Side-chain substitutions in a minibinder against a DUF985 domain-containing protein

The starting design was a 64-residue minibinder that laid two helices against a DUF985 domain-containing protein.

Target sequence: MKNINSKYWVKKLDLEPHIEGGYFKRIYQSEETIHLSNLPDYFKNKTNGENLEYRYICTSIYYLLEKGQVSKFHRIKSDETWHFYAGKPLNIYTIQNGELLTYLLGNNLENGESFQITVPKNTWFAAEPLGDYSLVGCTVSPGFEYVDFEMASFEDLKKDLIDLNLMNEDNNNNNNILKFISKVE

Starting binder sequence: SMTPEERKKELEEMLEFIGEIRAKMEKIKKEDGLKSPKSRKKYKNLAIILGFLDRQAEELLKAQ

The first helix rested mainly on the target's helical face around Phe154. The second ran across the target's Val70, Phe73, Tyr93 and Leu100, with a salt bridge from binder Glu59 to target Lys72. All structures and binding outcomes here were computed, and none was measured. Each mutant was built from and compared with the best design so far, called the reference.

The first mutant was E10Y+Q56M. Binder Glu10 had lain against target Phe154, while Gln56 only grazed the target's Ala152, Ser153, Phe154 and Leu157. The model predicted improved binding, and both substitutions were carried forward. Tyr10 packed on target Phe154 and hydrogen-bonded to its backbone, and Met56 settled against target Phe154 and Leu157. An aromatic ring and a flexible thioether probably suited this greasy patch better than the polar originals.

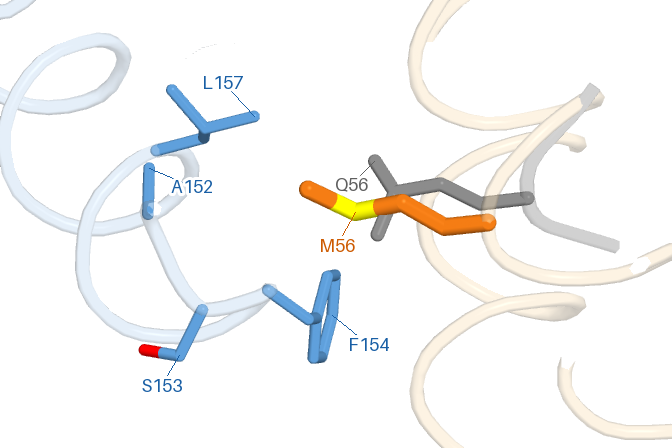
Q56M beside target Ala152, Ser153, Phe154 and Leu157, with the old side chain gray, the new one orange and target residues blue. The close-ups each come from a single predicted structure, whose polar contacts are dashed; the discussion ignores those that don't recur across predictions.

I48L+L53F altered the second helix, where Ile48 had rested on target Tyr93 and Leu100, and Leu53 on target Phe154. After these substitutions, the predicted affinity was much lower. Phe53 reached target Phe73, Phe154 and Leu157, but the binder shifted, Leu48 barely met target Leu100, and Arg55 lost its hold on target Gly68 and Val70. The larger ring may have pushed the helix out of place.

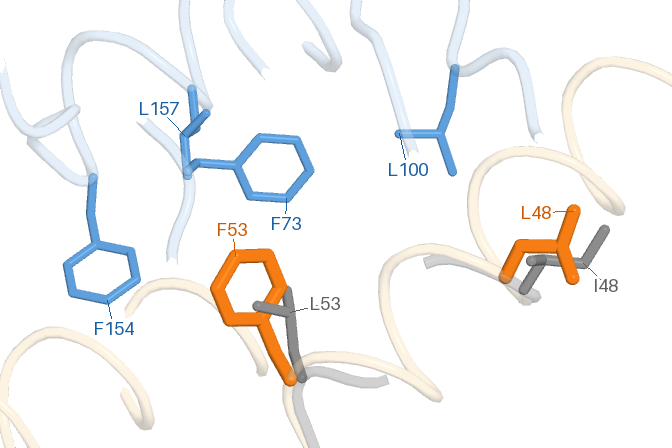
L53F and I48L near target Phe73, Leu100, Phe154 and Leu157, with the old binder laid onto the new pose.

In M14V+R55K, the outgoing Met14 had touched target Phe154, and Arg55 had lain on target Val70 while hydrogen-bonding to the Gly68 backbone. Modelled affinity was diminished relative to the reference. Both replacements kept the packing partners, but the hydrogen bond vanished and the pose moved. Lysine retains the charge without arginine's reach and broad hydrogen-bonding head, which may explain part of the loss.

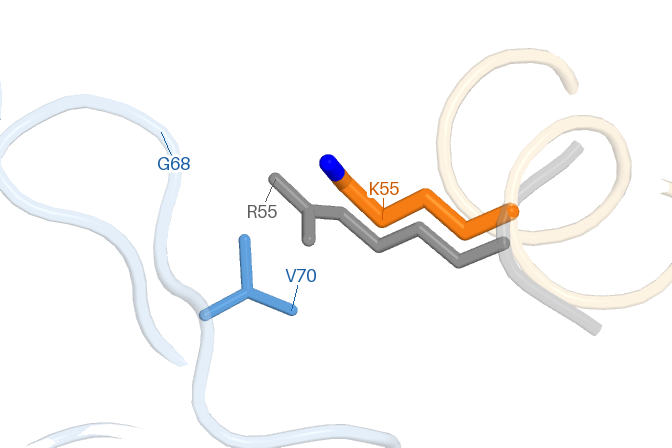
R55K beside target Gly68 and Val70.

Y10E+K42E+L53E placed glutamates where Tyr10 and Leu53 had met target Phe154 and Lys42 had met target Leu166. The predicted interaction suffered severely, and the model could not place the binder reliably. With no contacts to read, one can only infer that carboxylates were poor partners for these hydrophobic residues.

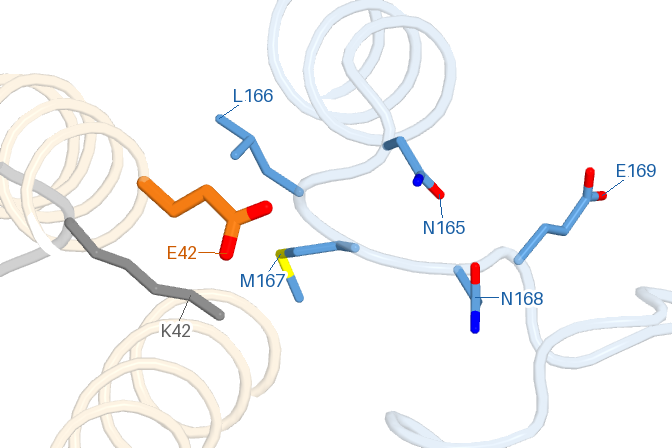
K42E with target Asn165, Leu166, Met167, Asn168 and Glu169.

N45Y+M56H replaced Asn45, which had touched target Leu100 and Leu166 and hydrogen-bonded to the Leu100 backbone, and Met56, which had covered target Phe154 and Leu157. In predicted binding, the advantage went to the reference by a wide margin. Tyr45 lay among the target's Leu100, Leu161, Leu164 and Leu166, but the hydrogen bond was gone, the binder shifted, and His56 found no stable partner. The added leucine contacts apparently could not offset these losses.

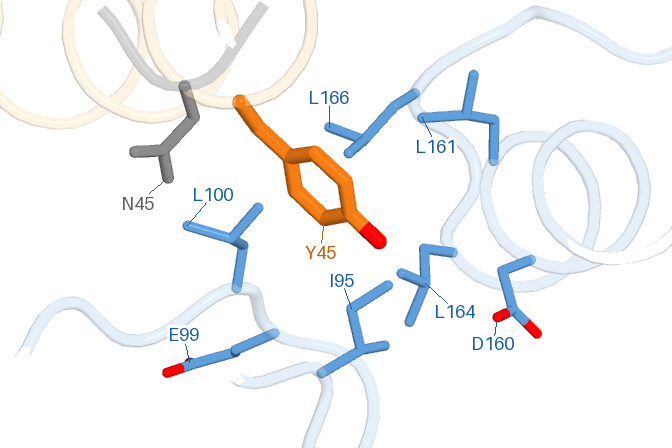
N45Y among target Ile95, Glu99, Leu100, Asp160, Leu161, Leu164 and Leu166.

E13T+E20Q+I21M changed the first helix. Glu13 had sat near the like-charged target Glu155, Glu20 had brushed target Met167, and Ile21 had packed against that methionine. The mutant was expected to bind more tightly and became the reference. Thr13 removed the charge conflict, Gln20 remained peripheral, and Met21 reached target Leu161 as well as Met167. Less repulsion and a longer hydrophobic side chain plausibly outweighed the polar contacts lost at Lys24 and Asn45.

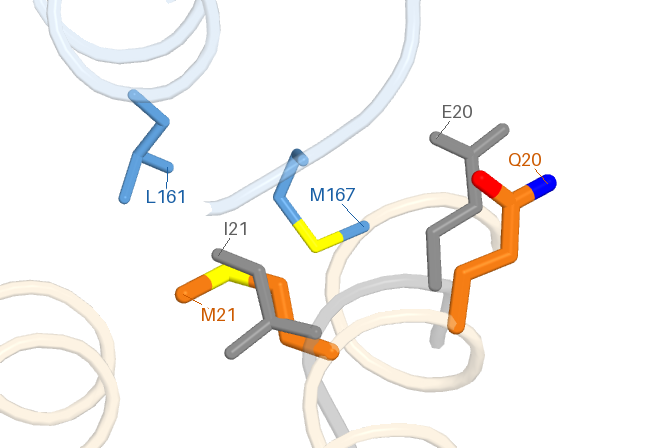
I21M and E20Q beside target Leu161 and Met167.

E12K+K38E+M56Q reversed two charges that had no lasting target contact and removed Met56, which now lay on target Ser153 and Phe154. The model predicted impaired binding. The swapped charges stayed out of the interface, while Gln56 only skimmed target Ala152 and Phe154, and binder Phe17 and Met21 slipped off target Leu161. Lost methionine packing was the likeliest cause, although the charges could have acted at a distance.

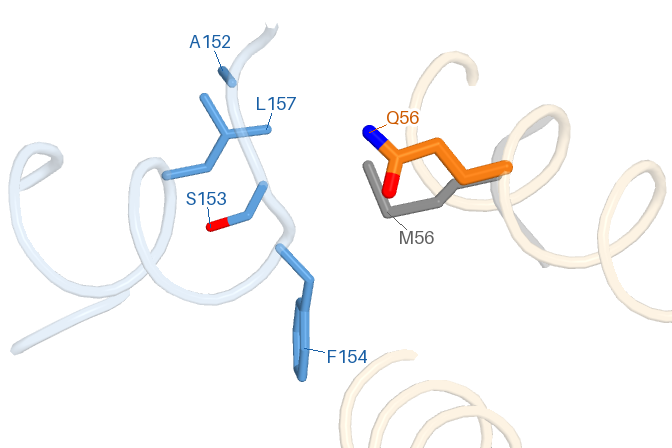
M56Q beside target Ala152, Ser153, Phe154 and Leu157.

Y10E+F17L+E59L involved both helices. Tyr10 had packed on target Phe154 and Glu155, hydrogen-bonding to the latter. Phe17 had spanned target Phe154, Lys158, Leu161 and Met167, and Glu59 had paired with target Lys72. Afterward, the computed affinity was far lower and the pose shifted. Glu10 kept only target Phe154, Leu17 met only target Phe154 and Ile162, and Leu59 could form no salt bridge. Any of these losses could have mattered.

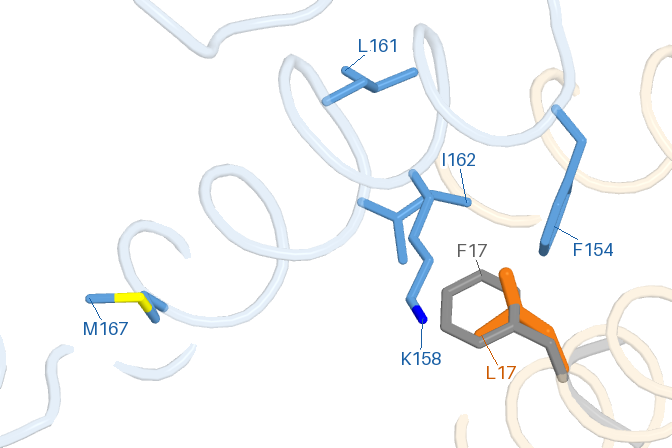
F17L among target Phe154, Lys158, Leu161, Ile162 and Met167.

In N45S+I49M, Asn45 had been touching target Leu100 and Leu166, and Ile49 target Leu100 and Leu161. Predicted affinity was roughly retained, and the reference stayed unchanged. Ser45 kept both partners, while Met49 extended to target Phe73, Ile95 and Leu157 as well. The contacts did not explain why this wider reach brought no gain.

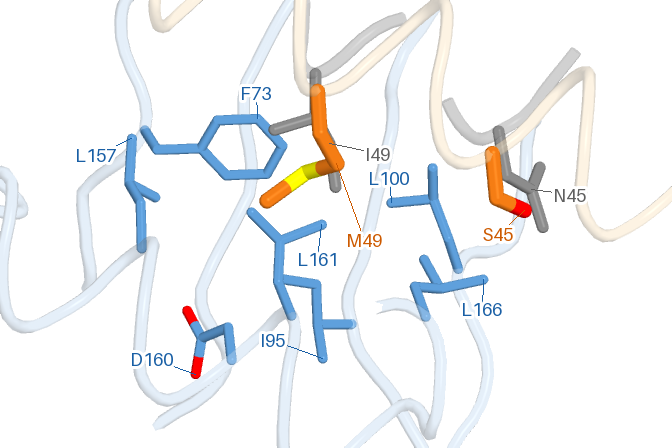
I49M and N45S among target Phe73, Ile95, Leu100, Leu157, Asp160, Leu161 and Leu166.

F17M+K41Y+F52M replaced Phe17 on the target's helical face, Lys41 at the fringe of target Glu99, and Phe52, which had nestled among target Val70, Lys72, Phe73, Tyr93 and Ala126. The modelled interaction suffered greatly. The binder took a different pose, with both new methionines on target Ile19 and Tyr41 hydrogen-bonded to target Glu145. Without the two rings, the original site probably no longer held it.

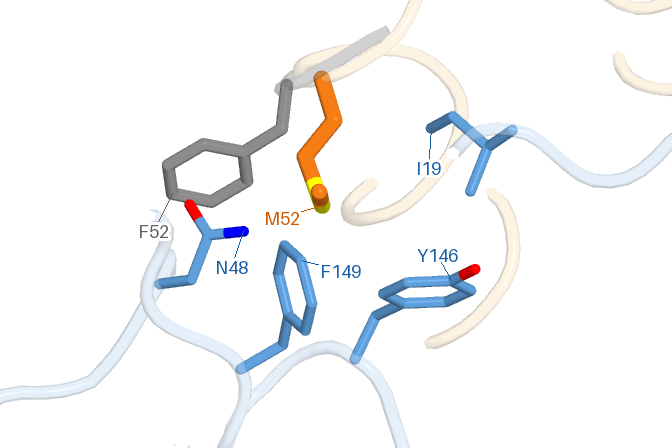
F52M near target Ile19, Asn48, Tyr146 and Phe149, with the old binder laid onto the new pose.

F17Y+N45S added a hydroxyl to the ring lying on target Phe154, Lys158, Leu161 and Met167, and shortened the asparagine beside target Leu100 and Leu166. The predicted advantage went to the mutant, and both substitutions were kept. Tyr17 preserved the ring's partners, while Ser45 touched only target Leu166. Neither formed a new hydrogen bond to the target, so the contacts left the gain unexplained.

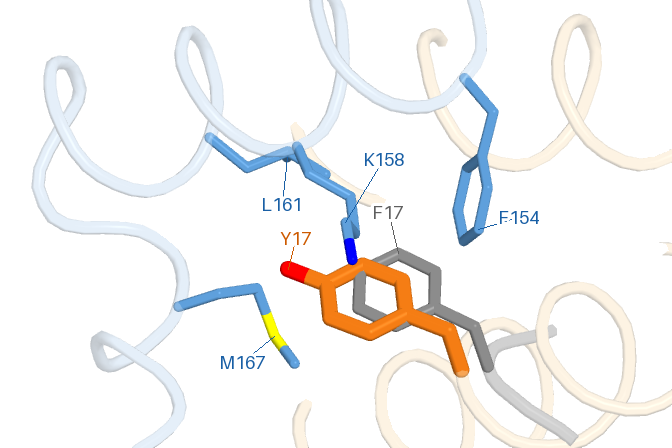
F17Y among target Phe154, Lys158, Leu161 and Met167.

Y10E+I48S+I49F removed Tyr10 from target Phe154 and Glu155, Ile48 from target Tyr93 and Leu100, and Ile49 from target Leu100 and Leu161. The mutant was expected to bind far more weakly, and no trustworthy pose emerged. Serine may have left a hydrophobic surface uncovered, phenylalanine may have crowded its site, and glutamate again faced an acidic target neighbor.

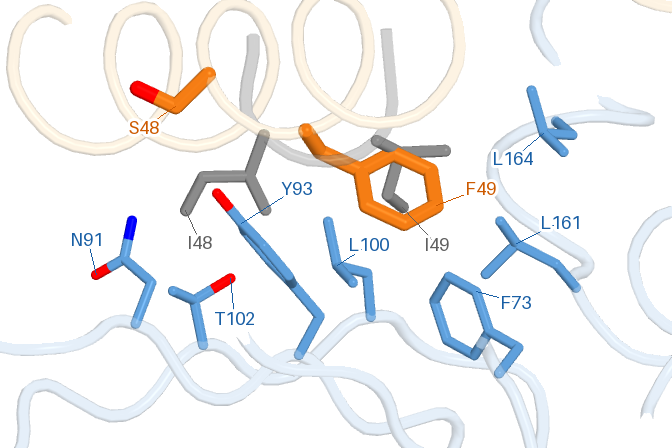
I49F and I48S with target Phe73, Asn91, Tyr93, Leu100, Thr102, Leu161 and Leu164.

S45H+M56F put rings in place of Ser45, beside target Leu166, and Met56, on target Ser153 and Phe154. The model predicted strongly impaired binding. His45 touched target Leu100 and Leu166 and hydrogen-bonded to target Asp160, but Phe56 made no steady contact. Like histidine before it, phenylalanine seemed unable to follow the surface as methionine had, though both were tested alongside a ring at binder position 45.

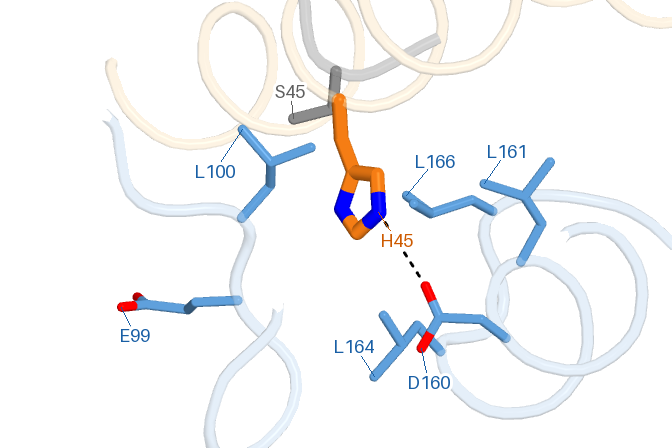
S45H among target Glu99, Leu100, Asp160, Leu161, Leu164 and Leu166.

K24M+I48Y+F52Y changed Lys24, which had hydrogen-bonded to the target's Leu166 backbone and lain on Met167, along with Ile48 and Phe52, both next to target Tyr93. Predicted affinity was then much lower. The pose shifted, and Met24 touched target Leu166 without a hydrogen bond. Tyr48 added target Phe73, while Tyr52 hydrogen-bonded to that residue's backbone but left target Val70, Tyr93 and Ala126. The pocket may have been too snug for the enlarged pair.

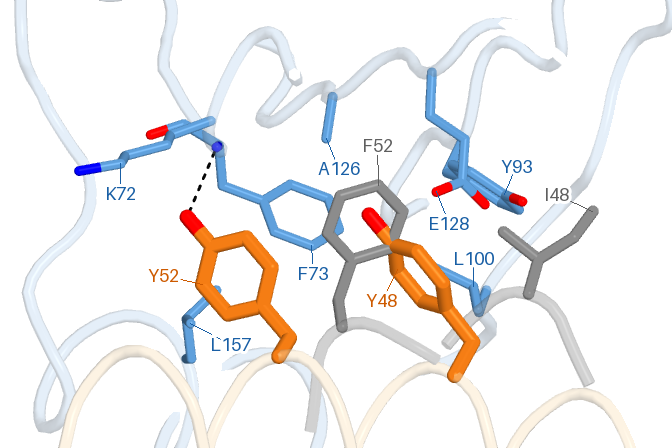
F52Y and I48Y among target Lys72, Phe73, Tyr93, Leu100, Ala126, Glu128 and Leu157.

K42R+F52A exchanged the lysine resting on target Leu166 and truncated the ring in the target's Phe73 and Tyr93 pocket. Computed affinity was greatly diminished. Arg42 gained a hydrogen bond to the target's Leu166 backbone as Lys24 lost its own, and Ala52 touched only target Phe73. The largely emptied pocket was the probable cause.

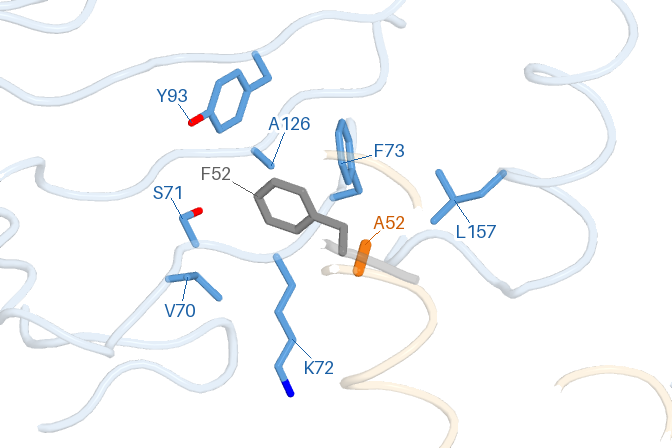
F52A among target Val70, Ser71, Lys72, Phe73, Tyr93, Ala126 and Leu157.

The best design overall carried E10Y+E13T+F17Y+E20Q+I21M+N45S+Q56M. It had a confidently modelled interface and was predicted to bind far better than the start.

Final binder sequence: SMTPEERKKYLETMLEYIGQMRAKMEKIKKEDGLKSPKSRKKYKSLAIILGFLDRMAEELLKAQ

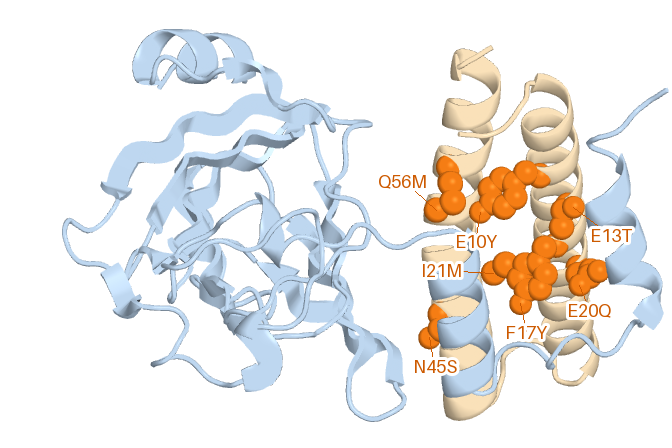
The final complex, with the target pale blue, the binder pale orange and side chains that differ from the start as orange spheres.

The predictions favored a well-fitted hydrophobic interface with polar contacts at its edges, although substitutions always came in groups, leaving individual roles inferred. Binder Phe52 appeared central, filling the pocket at target Val70, Phe73, Tyr93 and Ala126, with Ile48 and Ile49 beside it on target Leu100. Around target Phe154, the model preferred tyrosines at binder positions 10 and 17 and flexible aliphatic side chains in Met14, Leu53 and Met56. Binder Met21 covered target Leu161 and Met167, and a small residue sufficed at position 45. At the rim, binder Lys24 and Arg55 hydrogen-bonded to the target backbone, and Glu59 paired with target Lys72.

The predictions argued against acidic binder residues near target Phe154 and Glu155, against replacing Phe52 with alanine, methionine or tyrosine, and against rings at binder positions 45, 48, 49, 53 and 56. They favored side chains that preserved the existing fit over bulkier ones that gained neighbors at the expense of contacts elsewhere.